Minibinder swaps against a putative pre-16S rRNA nuclease

Target, a putative pre-16S rRNA nuclease from Gammaproteobacteria: MIVIGLDFGLKHLGVSVGDTHSCVANPVGSIYSKSNNFFVKLDAIIRQWCPALIVIGMPLNADGTKQPLSGLVTQFGNQCKERYNLNIEYVDERWTTVEAKAQLFAEGGVKKLDKSLIDAASAQIILQQWFDINSRKS

Starting design, a 91-residue minibinder: QKKKKELEAAIEQLDLKFERFLTKEFRQRERLLRQAFREAEKKLASGDGDEGLRARFERAYYRIQDRFQEEADKIFDKLIDEYNKAKKKAQ

Folding the sequences together gives this model.
């Protein structure tokens, strides 16, 4: 089944896509919205890929407690569930940003450290973590 | 054209400087932290500690990892800032 991975931010939404058969996440892009309304462009992505599941990164403190952004992520996930009639799952994203930057730097140096690419790579890492957790279950 | 070549040279120097950081300092520290975590997990799995000790270790490990990630992120931000300054100067 197709799964969409999301890296939620106040003005940017990172997007990735993957398939549960291959268990490989791929970056799609980044949606910008000054108003924090990503749904115009996200609707098109949902229509294109027809996912069965949405996975969203949950920003947590190092000790596992919620950050202020955590409540907004949950609210956004509930909006997605209501709008798309899809299940929403969350993955711990405590350390994805540095990994996304390191991955992009290894691919093409400092020129790859663009906000849009970082957002898409972060969403890819979030979705890949979900695959890794679920593929370990026998 | 002269400014374009200066930008390209600045980018190459930034890439080399940062690649050395990733190879020598950041990646090696990350590997050592992961190794320490795996050794602690093995000890807990063998019954040397209880669940309270496991929770305390996990919190301490994640705090150390988070500080390391913050340091690395600051260096990435400085790299990006230096790149943007060089790019602007070349325009």

The site on the target comprised helical residues Thr97, Val98, Glu99, Lys101, Ala102, Phe105, Val110 and Lys111, and loop residues Ala62, Arg94, Trp95, Gly109 and Leu113. All structures and binding effects described here were computed, and none was measured. Each mutant was made from the baseline, the best design up to that point, and compared with it. The first baseline was the starting design, which could not be placed reliably on the target.

1. D66G, in the binder's second helix, was predicted to be neutral. Gly66 only grazed the target's Ala62 and Trp95, and with no reliable starting pose, there were no Asp66 contacts to compare. The swap was not kept.

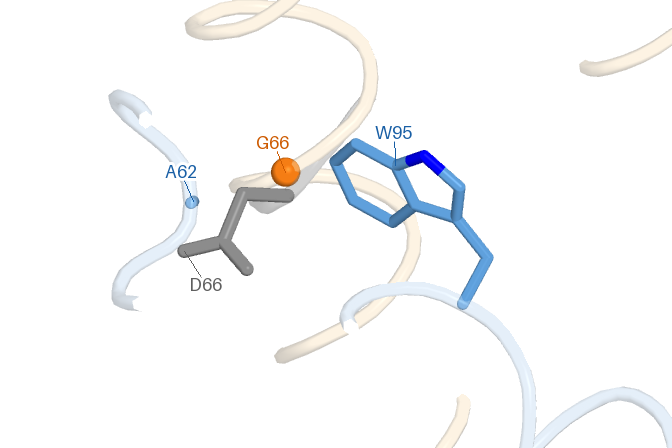
D66G beside target Ala62 and Trp95, with the old side chain gray, the new one orange and target residues blue, as in all the close-ups. These views use one predicted model apiece and draw its polar contacts as dashes; some don't hold up in repeat predictions, and the text doesn't count them.

2. Q69E, also in the second helix, came out behind in the prediction and was dropped. It replaced a neutral amide with a negative charge, but neither design had a dependable pose, so contacts could not explain the loss.

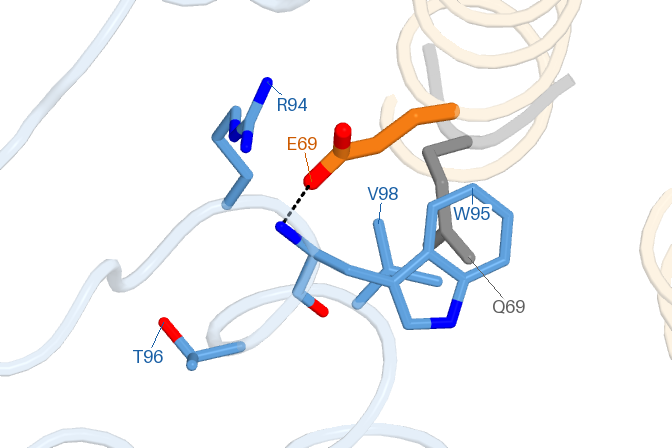
Q69E with target Arg94, Trp95, Thr96 and Val98.

3. F21L, in the first helix, gave a far better predicted binder and became the baseline. The design now took up a defined position on the target, although Leu21 itself made no consistent contact there. The effect was presumably indirect: the smaller side chain may have let the binder's helices fit together in a way that suited the site.

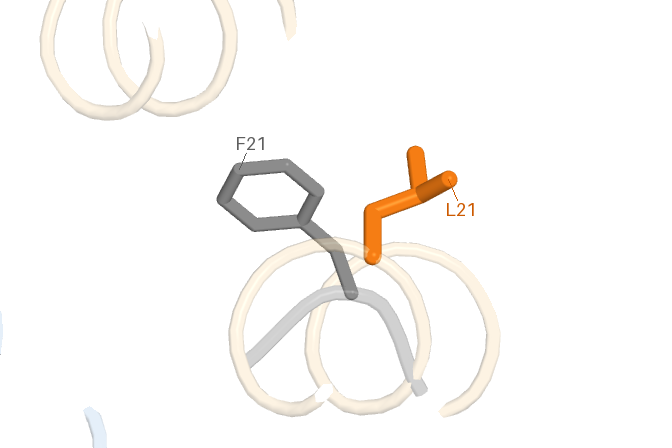
F21L, with no target residue near enough to be drawn.

4. I11M+R29S+F76Y was predicted to be strongly deleterious. In the baseline, the binder's Ile11 lay against target Lys111, Arg29 formed a salt bridge with target Glu99, and Phe76 nestled among target Lys101, Ala102, Phe105 and Leu113. The mutant had no reliable pose. Serine could not have kept the salt bridge, and a tyrosine hydroxyl may have suited the largely nonpolar patch poorly, but no single swap could be blamed.

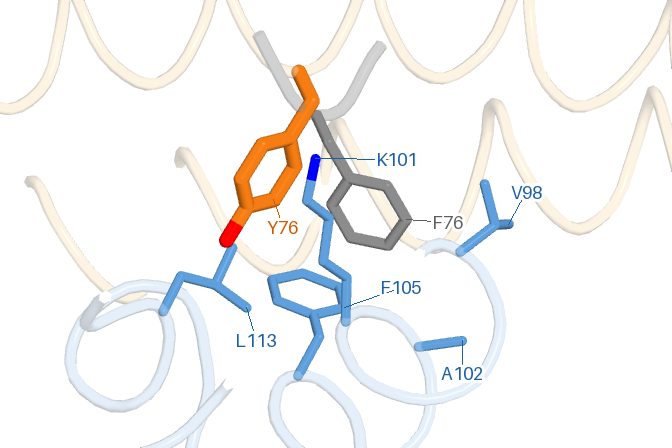
F76Y laid onto the baseline pose, with target Val98, Lys101, Ala102, Phe105 and Leu113.

5. Q69L made a poorer predicted binder. Gln69 had packed against target Trp95 and Val98 and hydrogen-bonded to the Trp95 backbone. Leucine kept the packing but could not form that bond, and the binder's neighboring Phe68 lost touch with Val98. Either change may have contributed.

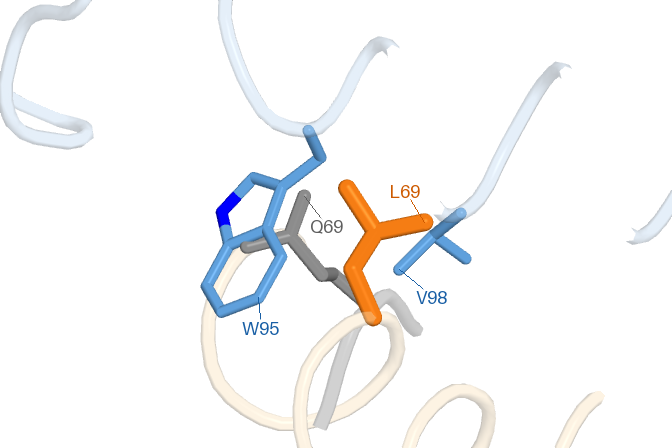
Q69L with target Trp95 and Val98.

6. L22E fell far behind in the prediction. Leu22, in the first helix, had rested on the target's Phe105, and with glutamate the binder could no longer be placed with confidence. A carboxylate was probably a poor partner for this aromatic ring, since burying it would cost it its surrounding water.

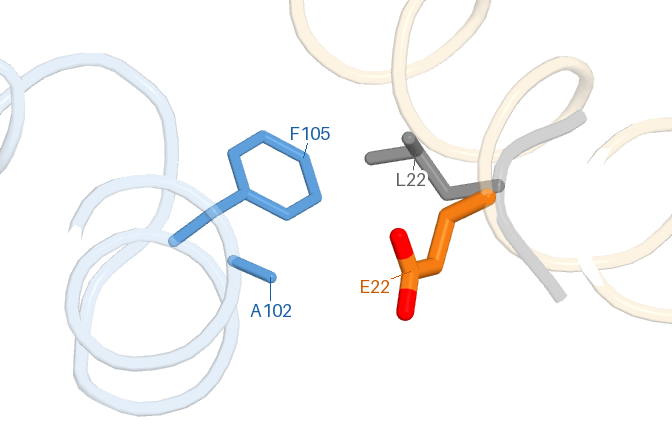
L22E with target Ala102 and Phe105.

7. Y62W left predicted binding about level. The binder's Tyr62, in the second helix, had packed against target Arg94 and Trp95. Tryptophan kept both, reached target Ala62 and Asp63, and hydrogen-bonded to the Ala62 backbone. The wider footprint brought no clear gain, and tyrosine stayed.

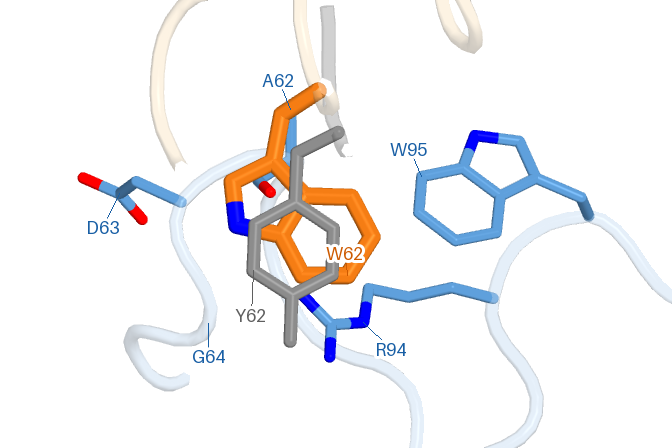
Y62W with target Ala62, Asp63, Gly64, Arg94 and Trp95.

8. D15Q was predicted to be deleterious. Asp15, in the first helix, had touched target Phe105 and Gly109 and hydrogen-bonded to the backbone of Val110. Glutamine retained the bond and the Phe105 contact but leaned on Val110 in place of Gly109, while the binder's Ile11 came away from target Lys111. The longer side chain may have nudged this end of the helix out of position.

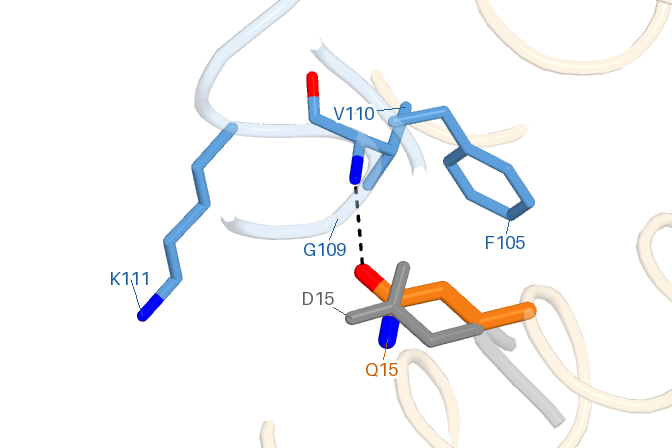
D15Q with target Phe105, Gly109, Val110 and Lys111.

9. F76P produced a much poorer predicted binder, with no dependable pose. It removed the ring that had contacted target Lys101, Ala102, Phe105 and Leu113. Proline also lacks the backbone NH needed within a helix, so lost packing and a distorted second helix were both plausible causes.

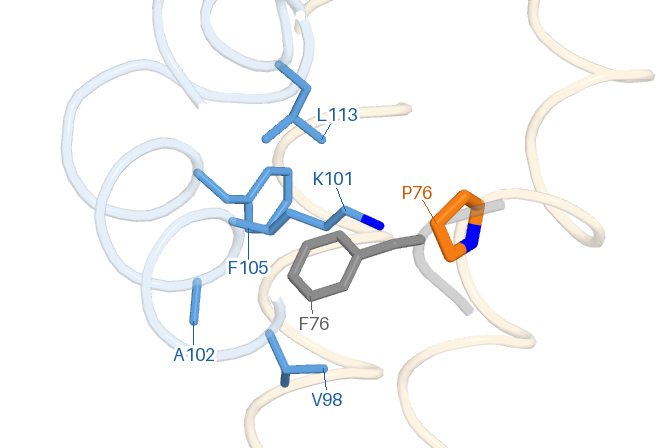
F76P laid onto the baseline pose, with target Val98, Lys101, Ala102, Phe105 and Leu113.

10. Q69E, tried again now that the baseline carried Leu21, was neutral in the prediction and was not adopted. Like glutamine, glutamate packed against target Trp95 and Val98, and a hydrogen bond to Trp95 replaced the earlier one to that residue's backbone. The contrast with mutant 2 suggested that a swap's effect could depend on the rest of the design.

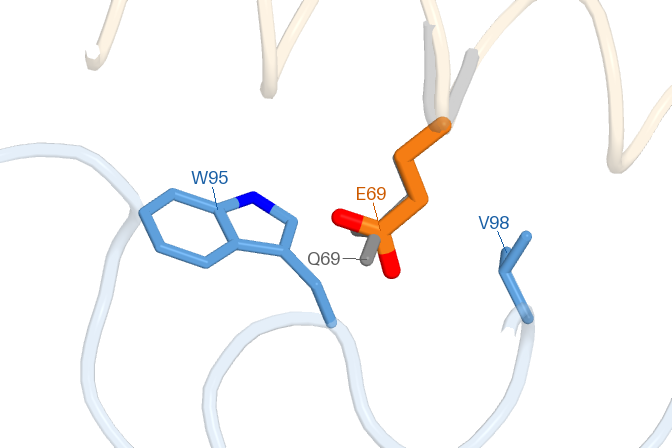
Q69E with target Trp95 and Val98.

11. R29L came out far behind in the prediction. The salt bridge from Arg29 to target Glu99 disappeared, and leucine settled against target Trp95. Packing around that tryptophan shifted too: the binder's Phe68 gained contact while Tyr62 and Gln69 lost it. The charge pair had probably helped hold the helices in register, which nonpolar contact did not replace.

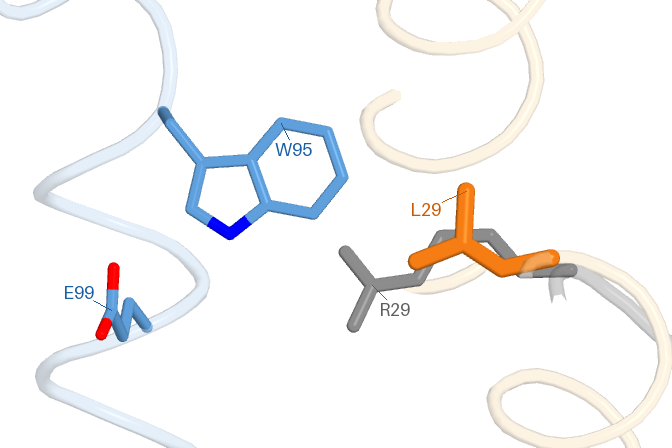
R29L with target Trp95 and Glu99.

12. Y62D was predicted to be beneficial and was carried forward with F21L. Where tyrosine had simply lain against target Arg94, aspartate formed a salt bridge with it, and still packed on Trp95. Taken with the neutral tryptophan swap, this suggested that complementing the arginine's charge was worth more than aromatic bulk.

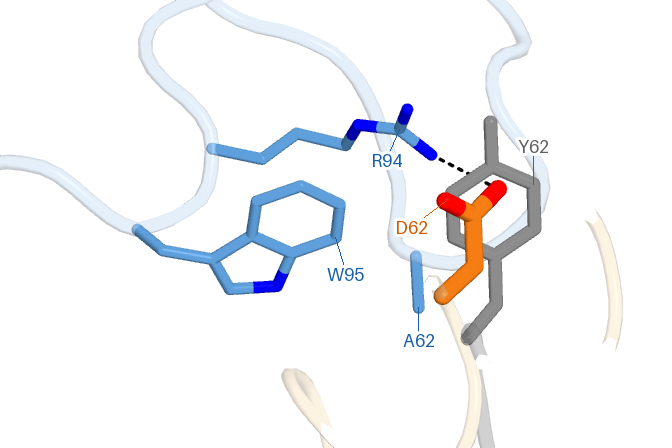
Y62D with target Ala62, Arg94 and Trp95.

13. F18Y+Q69A+D73L came out ahead in the prediction, and all three swaps entered the baseline. Tyr18, like the phenylalanine before it, only brushed target Phe105. Ala69 kept glutamine's contact with target Val98 but gave up Trp95. Leu73 traded the aspartate's salt bridge to target Lys101 for packing against Val98 and Lys101, whose long hydrocarbon stem can suit a nonpolar neighbor. None of the swaps was tested alone, so the credit belonged to the set, which also showed that position 69 could do without a polar side chain in this company.

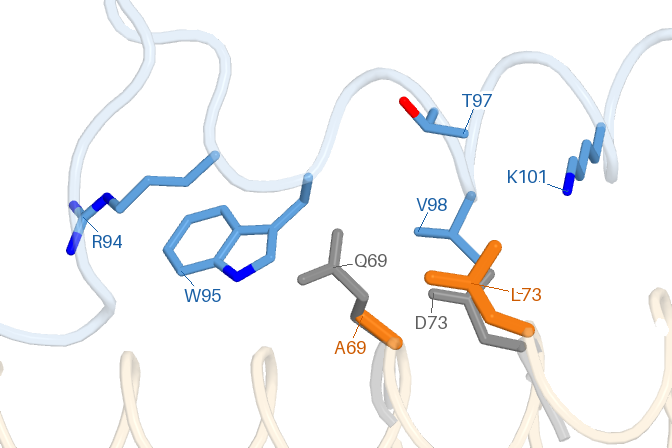
Q69A and D73L with target Arg94, Trp95, Thr97, Val98 and Lys101.

14. D15M+Y18V+E19F was a far poorer predicted binder and lost its reliable pose. All three first-helix residues had been near target Phe105: Asp15 and Glu19 packed against it, and Tyr18 grazed it. Methionine also removed the carboxylate from a residue that had hydrogen-bonded to the target's Val110 backbone. The individual effects could not be separated, but making this stretch more hydrophobic as a whole did not help.

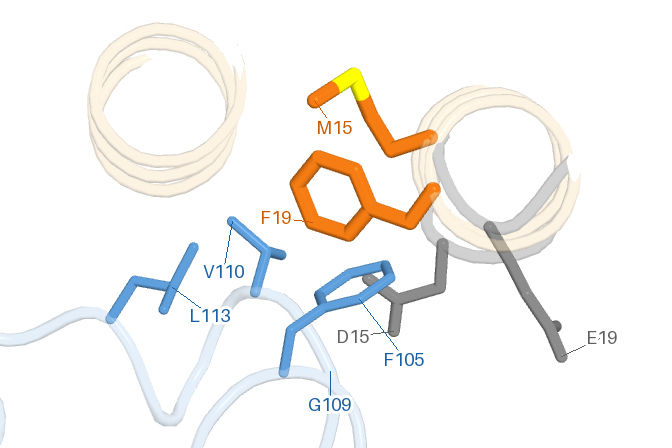
D15M and E19F laid onto the baseline pose, with target Phe105, Gly109, Val110 and Leu113.

15. Y18N was strongly deleterious in the prediction. Tyr18 had made only glancing contact with target Phe105, and asparagine made no lasting contact. Elsewhere, the binder's Ile11 left target Lys111 and the Arg29 bridge to target Glu99 broke, although binder Asp77 gained a bridge to target Lys101. Such scattered changes suggested that an aromatic ring at position 18 supported the binder's own shape.

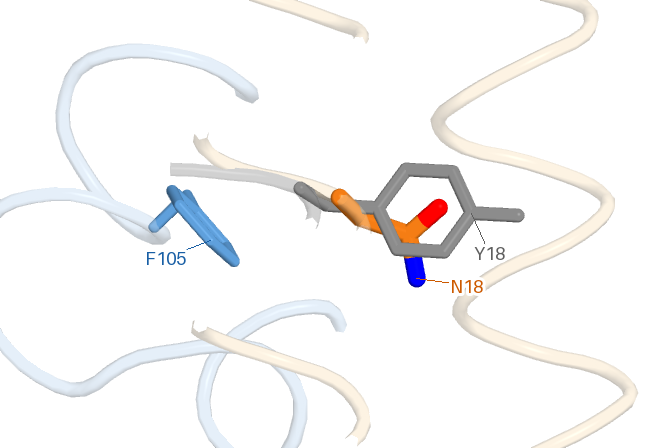
Y18N with target Phe105.

16. I11V made little difference to predicted binding. Isoleucine had packed against target Lys111, whereas the shorter valine only skimmed Val110 and Lys111. This edge of the interface appeared to tolerate a slightly smaller side chain, and the baseline kept Ile11.

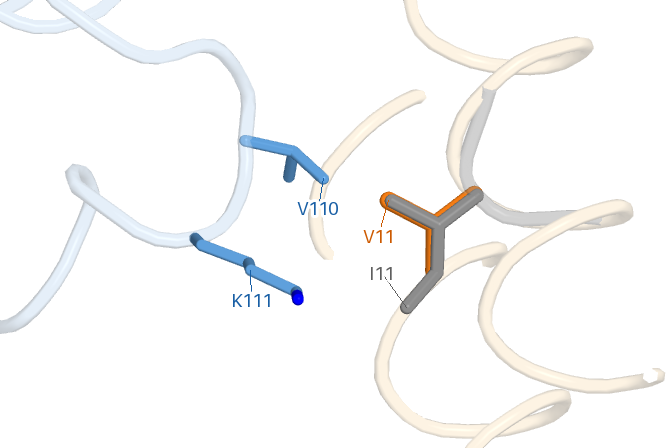
I11V with target Val110 and Lys111.

17. L73V+L79I+Y83V finished far behind in the prediction. In the second helix, Val73 lost target Lys101 and hardly reached Val98, Ile79 added target Leu113 to its Phe105 and Val110 contacts, and Val83 kept Val110 but lost Lys111. The binder's Ile11 and Asp15 gained contact with Val110, while Asp15 came off Phe105, Ala69 off Val98 and Ile80 off Leu113. Shorter reach and three β-branched residues, which are less comfortable in helices, may together have loosened the fit.

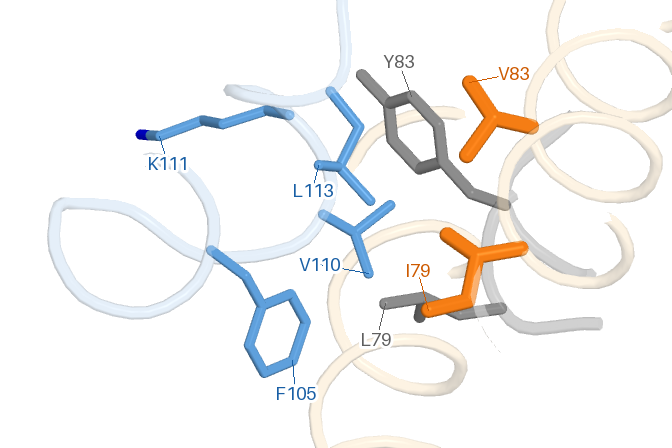
L79I and Y83V with target Phe105, Val110, Lys111 and Leu113.

The best design overall was mutant 13, which carried F18Y+F21L+Y62D+Q69A+D73L. It was a far better predicted binder than the start and had a confidently modelled interface.

Final design: QKKKKELEAAIEQLDLKYERLLTKEFRQRERLLRQAFREAEKKLASGDGDEGLRARFERAYDRIQDRFAEEALKIFDKLIDEYNKAKKKAQ

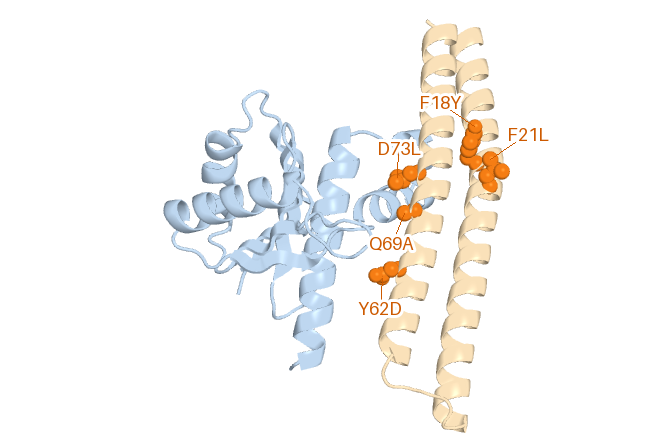
The whole final complex, with the target pale blue, the binder pale orange and side chains that differ from the start as orange spheres.

The predictions favored a largely nonpolar face over the target's Val98, Ala102, Phe105, Val110 and Leu113. The binder supplied it with Phe76 at the center and Leu22 on Phe105, supported by Phe26, Phe68, Ala69, Leu73, Leu79, Ile80 and Tyr83. Around it, they favored matched polar partners: Arg29 for target Glu99, Asp62 for target Arg94, and the short Asp15 for the target's Val110 backbone. The binder's Tyr61, Asp62, Gln65 and Asp66 surrounded target Trp95. Leucine at binder position 21 and an aromatic residue at 18 were also preferred, despite little or no direct contact.

The predictions argued against a negative charge at binder position 22, proline at 76, loss of the arginine at 29, a small polar residue at 18, glutamine at 15, leucine at 69, and β-branched residues at 73, 79 and 83 together. Extra aromatic bulk at 62 offered no predicted gain.